The target is a thiamine-binding protein domain-containing protein from the PVC group.

Target sequence: MIIQAEVSFYPLRTEAVGIEVNRFLTSLRQSGLQVQTGSMSSRITGELAEVFAALTDAFSEVAVHSEGVLVVKASNACPPAGD

Starting binder: SPPTVDIELVPLGAGTTLYAVAETEGDDVYRALFEVNERGEARLLDDAYFRFEDGELVYVDREISRRRLERMVDLAEETLRRRGLEIEFEIDDN

Predicted structure:
Amino acid sequence: MIIQAEVSFYPLRTEAVGIEVNRFLTSLRQSGLQVQTGSMSSRITGELAEVFAALTDAFSEVAVHSEGVLVVKASNACPPAGD
Amino acid sequence: SPPTVDIELVPLGAGTTLYAVAETEGDDVYRALFEVNERGEARLLDDAYFRFEDGELVYVDREISRRRLERMVDLAEETLRRRGLEIEFEIDDN
Repeated sequence: MIIQAEVSFYPLRTEAVGIEVNRFLTSLRQSGLQVQTGSMSSRITGELAEVFAALTDAFSEVAVHSEGVLVVKASNACPPAGD
Repeated sequence: SPPTVDIELVPLGAGTTLYAVAETEGDDVYRALFEVNERGEARLLDDAYFRFEDGELVYVDREISRRRLERMVDLAEETLRRRGLEIEFEIDDN
């Protein structure tokens, strides 16, 4: 099942907010999924299990360094070009 | 192009909410995170400056000016008011 997910990561209690955001995004891009990054969120398209595995990996990687909030909005209802 | 402001509200529990604010102006992206209590009082937690370079969002190790933060707050308050929310933002003076 192909899904589209819009995801945001907000690191907390850290002076290295930008570094932690880049770490999260780098991990997402290394997943091999198509990732389109906007100003406050990234859009990911892929197979359901692969998308959530990539998110799990990316969040787990940053959680070693800081607390954070991950927000995920996932849908199987819209094509990527339909925004 | 004119600057835009995006705001995302994330409940954190115990009567607090994270307000994530981003102002985009061209390739420049200014992010600020606020903690909002039950009384609608927002305190700045963190801020960061990013820039789009070749379609990637890249962190810039540069402080967001006080004037820029105050503008972001003004835009956020106006946007939230249109959503029916009255939030009082405060930026620490240090």

All structures and outcomes below are computed by a prediction model, and real binding may differ.

## Mutant 1

Swapping binder E8->L and A22->T greatly reduces predicted binding. In the starting design, E8 on the first strand hydrogen-bonds to target Y10, lies against Y10 and V71, and forms a salt bridge with K73, while A22 meets target M40. The mutant cannot be placed reliably. Leucine can make neither polar bond, a plausible cause, although the swaps are not tested separately.

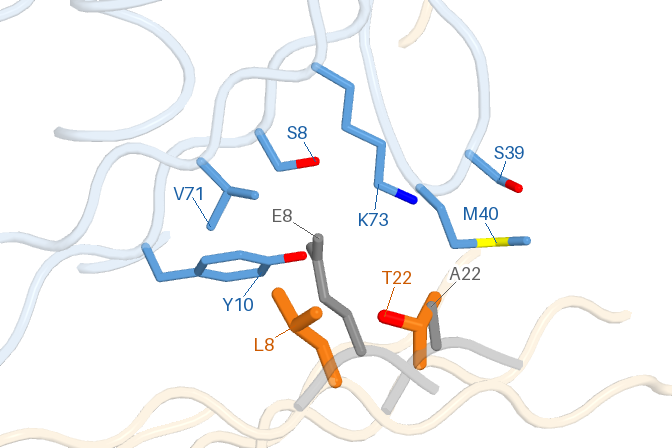
Binder E8->L and A22->T near target Y10, M40, V71 and K73, with old side chains gray, new ones orange and target residues blue. The close-ups each come from a single predicted structure, whose polar contacts are dashed; some don't hold up in repeat predictions, and the text doesn't count them.

## Mutant 2

With F52->S, the binder is inferior by the score. F52, on the fourth strand, covers the target loop at G38 and S39, whereas serine keeps no lasting contact. Glycine leaves the loop backbone exposed, which probably suits a broad ring.

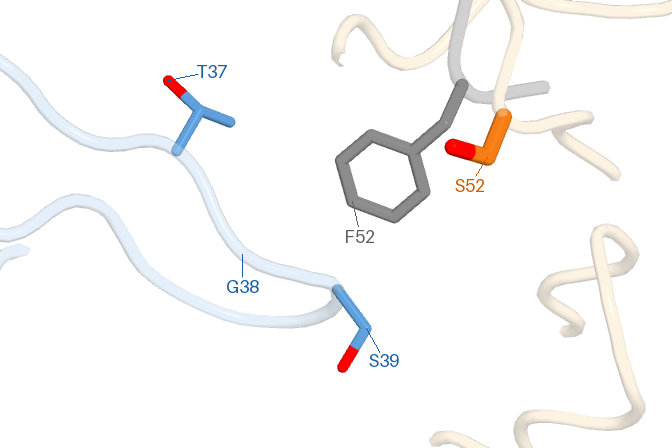
F52->S beside target T37, G38 and S39.

## Mutant 3

A48->L with L57->T gives a poorer predicted binder. Binder residue 48 still meets target V17, and residue 57 remains marginal. Binder F50 loses target G18 and V21, and F52 loses S39, despite gains by binder D6 and Y59. Either swap could have shifted the fit.

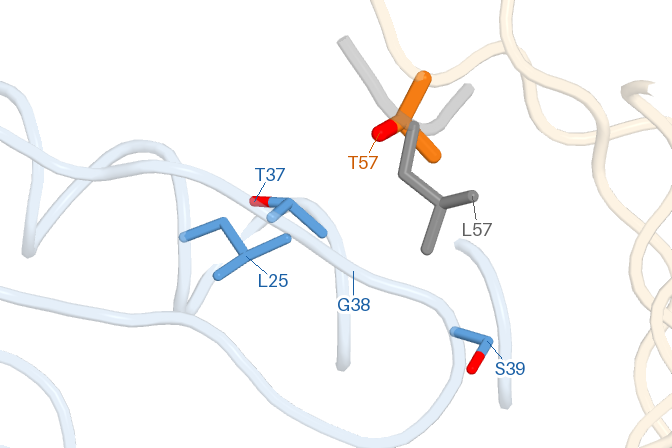
L57->T near target L25, T37, G38 and S39.

## Mutant 4

The predicted effect of D6->N and F50->Y is negative. Binder N6 settles against target M40, Y50 keeps the ring's contacts with target G18 and V21, and binder L57 gains target T37. These contacts do not explain the decline.

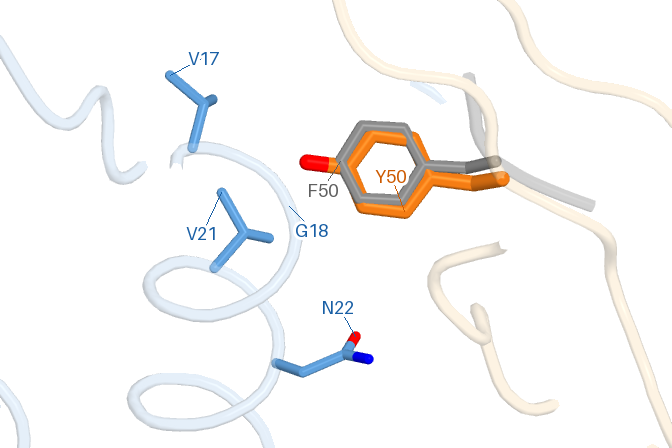
F50->Y beside target V17, G18, V21 and N22.

## Mutant 5

D6->E together with Y59->N improves predicted binding. Binder D6 only grazed the target loop, but the longer glutamate hydrogen-bonds to S39 and rests on M40. On the fifth strand, binder N59 keeps the tyrosine's contact with target G18 and gives up I19. The backbones of binder residues 57 and 59 now hydrogen-bond to target N22, suggesting that this strand sits better against the helix. Either swap may be responsible, and both enter the incumbent, the best design so far.

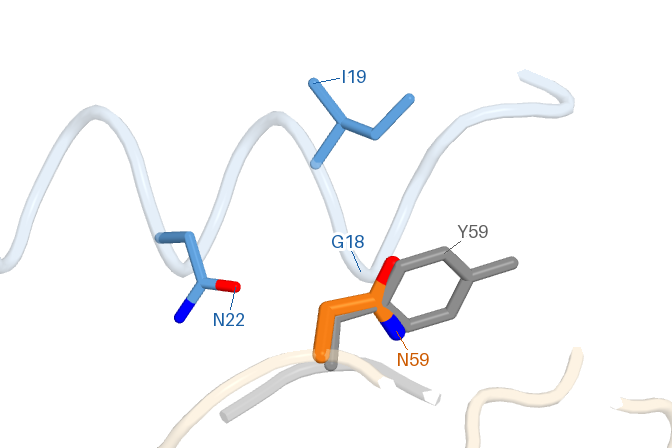
Y59->N beside target G18, I19 and N22.

## Mutant 6

V29->Y and N59->T are predicted to impair binding severely. In the incumbent, binder V29 touches target S39, and N59 meets G18 and N22. The mutant has no dependable binding position. Tyrosine may crowd the loop, or branched threonine may disturb the fit at the helix.

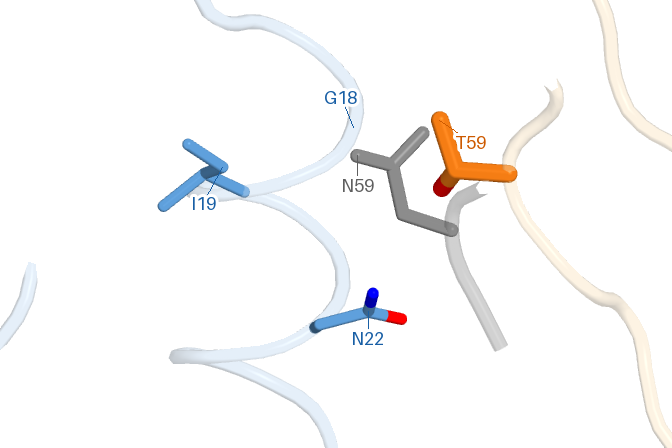
N59->T near target G18, I19 and N22.

## Mutant 7

The single swap E23->L is superior by the score. Neither side chain at this second-strand position holds a contact with the target, and the only gain is between binder E8 and target V71. The benefit is presumably indirect, and L23 joins the incumbent.

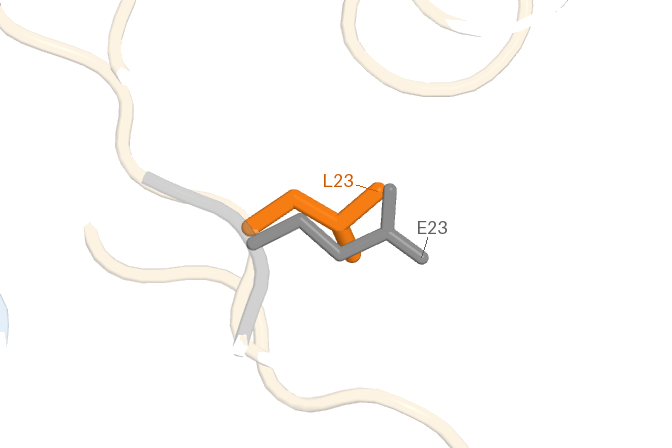
E23->L, with no target residue close enough to draw.

## Mutant 8

Predicted binding falls sharply with L57->K. Binder L57 lies against target L25 and bonds to N22 through its backbone. Lysine instead meets T37 and hydrogen-bonds to the backbone of target S39. Binder N59 also loses its bond to N22, and E56 loses target R29. In this background, reaching the loop appears to cost the fifth strand its hold on the helix.

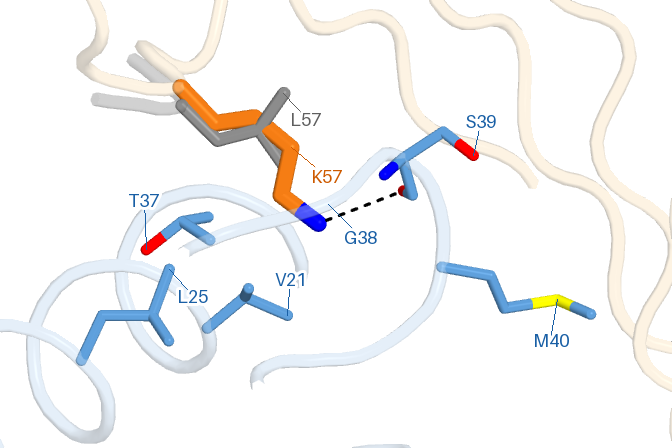
L57->K among target V21, L25, T37, G38, S39 and M40.

## Mutant 9

E8->P with V29->I makes a far poorer predicted binder. No reliable complex emerges to replace the contacts of binder E8 with target Y10, V71 and K73, or of V29 with S39. Proline removes both the charge and a backbone hydrogen-bond donor within a strand, making it the likelier cause, though isoleucine may contribute.

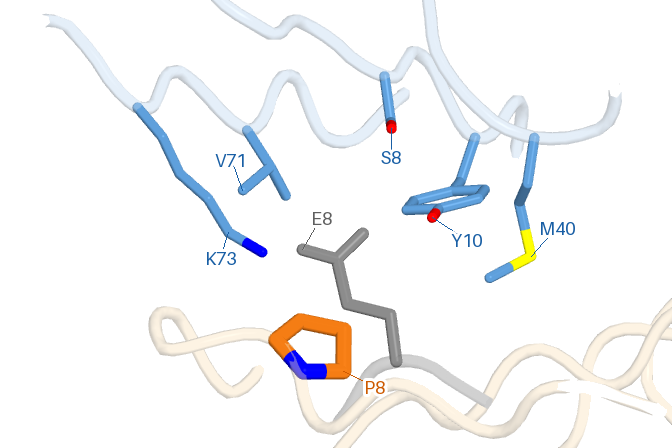
E8->P, laid onto the earlier design's pose, near target Y10, V71 and K73.

## Mutant 10

On its own, E8->Y reduces predicted binding. The tyrosine hydrogen-bonds to target E6 and contacts M40, giving up the glutamate's interactions with Y10, V71 and K73. Binder A20 gains target M40, but L18 loses Y10. The new contacts seem a poor substitute for an acid that pairs with both a hydroxyl and a lysine.

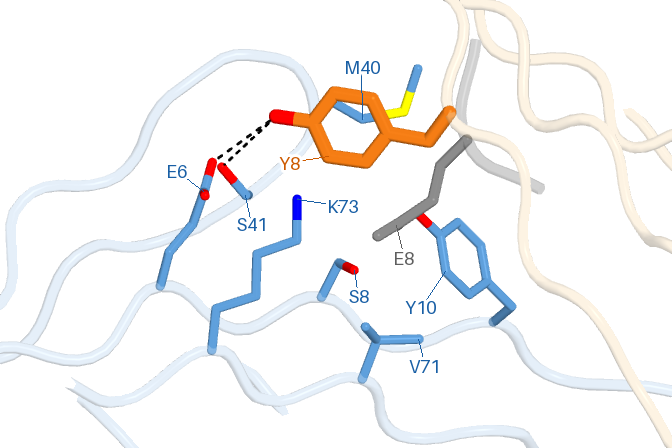
E8->Y near target E6, Y10, M40, V71 and K73.

## Mutant 11

The A48->I mutant is inferior to the incumbent by the score. Isoleucine still touches target V17, but binder residues 57 and 59 both lose their backbone bonds to N22. New contacts from binder E8 to target S8 and from L57 to T37 do not compensate. Together with the earlier leucine, this suggests that bulk at position 48 displaces neighboring contacts along the helix.

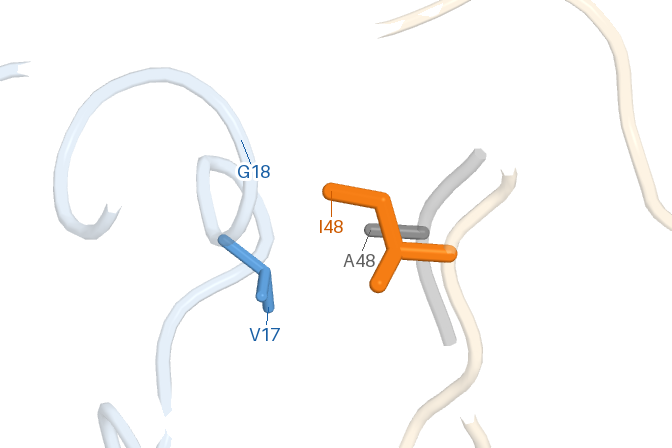
A48->I beside target V17 and G18.

## Mutant 12

For E56->L and L57->D, the predicted effect is strongly negative. Binder E56 had rested against target R29, and L57 against L25, and the model now finds no trustworthy arrangement. The pair removes an acid beside an arginine and introduces one beside a leucine, so either mismatch could matter.

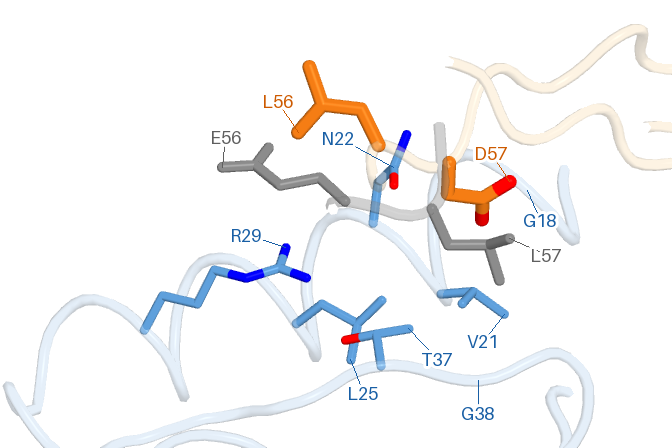
E56->L and L57->D near target N22, L25 and R29.

## Mutant 13

E56->R with L57->A is far inferior by the score. Both new residues only brush the target helix, and the contacts with R29 and L25 disappear. Both backbone bonds to target N22 are lost, as is the contact of binder D46 with V17. Arginine may be repelled by R29, and alanine may be too short to reach L25.

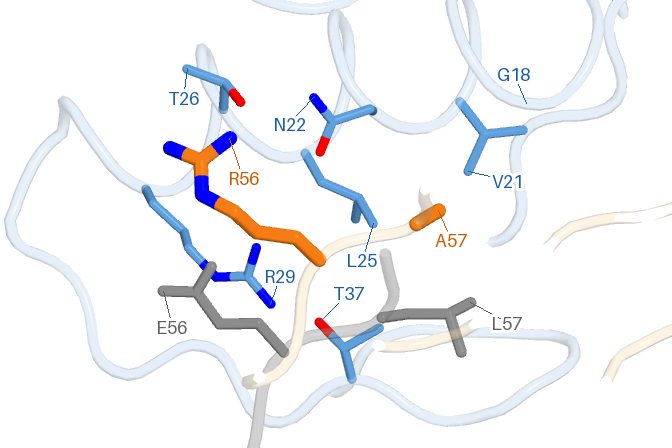
E56->R and L57->A near target G18, N22, L25, T26 and R29.

## Mutant 14

Combining R31->L with L57->K yields a better predicted binder. R31, on the third strand, skimmed several target residues, including S39 and M40, while L31 only brushes V17. K57 now bonds to the backbone of target S39 while keeping the contacts with N22 and L25. Binder T24 gains a hydrogen bond to S39 as binder E6 loses one, and binder V10 and L33 gain target V69 and V17, respectively.

Because L57->K alone scored far worse on the same incumbent, R31->L accounts for the reversal. Removing arginine may free space or relieve charge repulsion near the loop. L31 is not tested without K57, and both are carried forward.

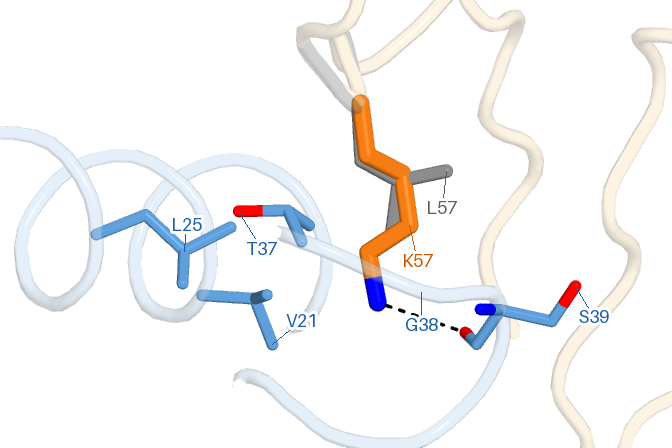
L57->K among target V21, L25, T37, G38 and S39.

## Mutant 15

After R71->Q and I91->L, predicted binding is essentially unchanged. These positions, in the binder's helix and a loop, make no sustained target contact before or after. The incumbent stays.

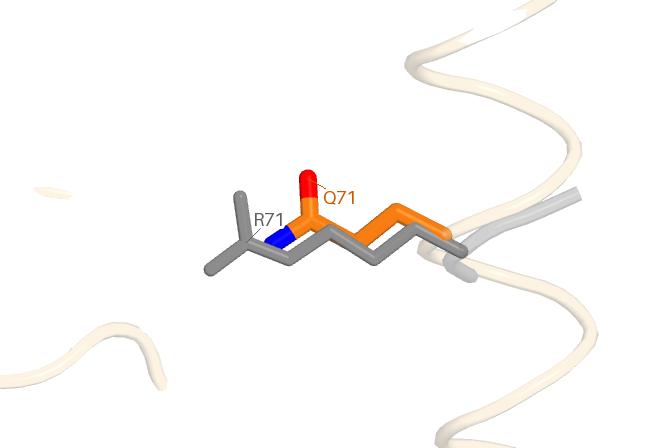
R71->Q, with no target residue near enough to show.

## Mutant 16

M72->A is predicted to impair binding. Neither residue at this position in the binder's helix engages the target, so contacts offer no explanation. Methionine may support the binder's own fold.

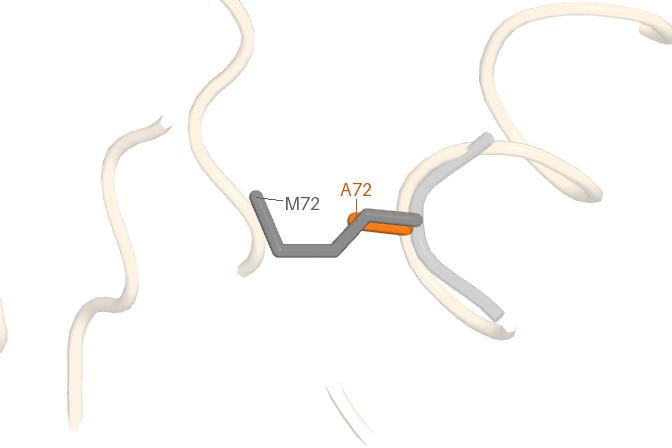
M72->A, with no target residue within drawing range.

## Final design

Mutant 14 is the best overall and a far better predicted binder than the start, with a confidently modelled interface. It carries D6->E, E23->L, R31->L, L57->K and Y59->N.

Final binder: SPPTVEIELVPLGAGTTLYAVALTEGDDVYLALFEVNERGEARLLDDAYFRFEDGEKVNVDREISRRRLERMVDLAEETLRRRGLEIEFEIDDN

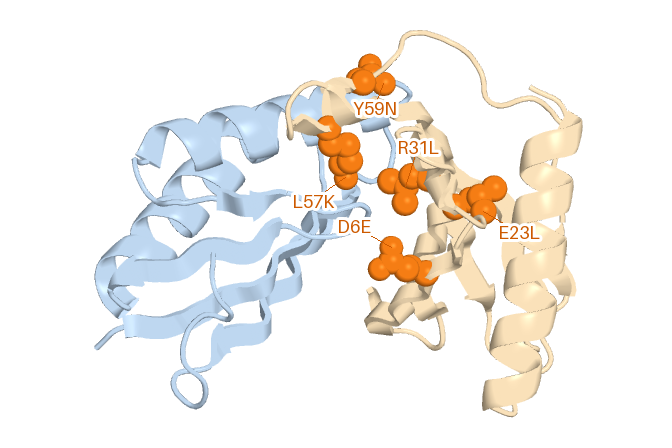
The final complex, with the target pale blue, the binder pale orange and side chains that differ from the start as orange spheres.

## What the target favors

The predictions favor a binder sheet that spans the target's strands, helix and G38 to M40 loop. On the target's strands, glutamate at binder position 8 pairs with Y10 and K73, and every mutant replacing it scores lower. Nonpolar binder residues V10, L18, A20 and L33 cover the patch around target Y10 and V69.

Along the target helix, the model prefers small A48 at V17, with D46 alongside and the F50 ring over G18 and V21. Binder residues 57 and 59 bond to N22 through their backbones, and acidic E56 sits by R29. At the target loop, aromatic F52 covers G38 and S39, binder E6 and A22 meet M40, and T24 and K57 hydrogen-bond to S39. Lysine at 57 is favored only alongside R31->L.

The predictions argue against enlarging A48, shrinking F52, or pairing loss of the acid at 56 with a short side chain at 57. Away from the interface, they also favor keeping L23 and M72.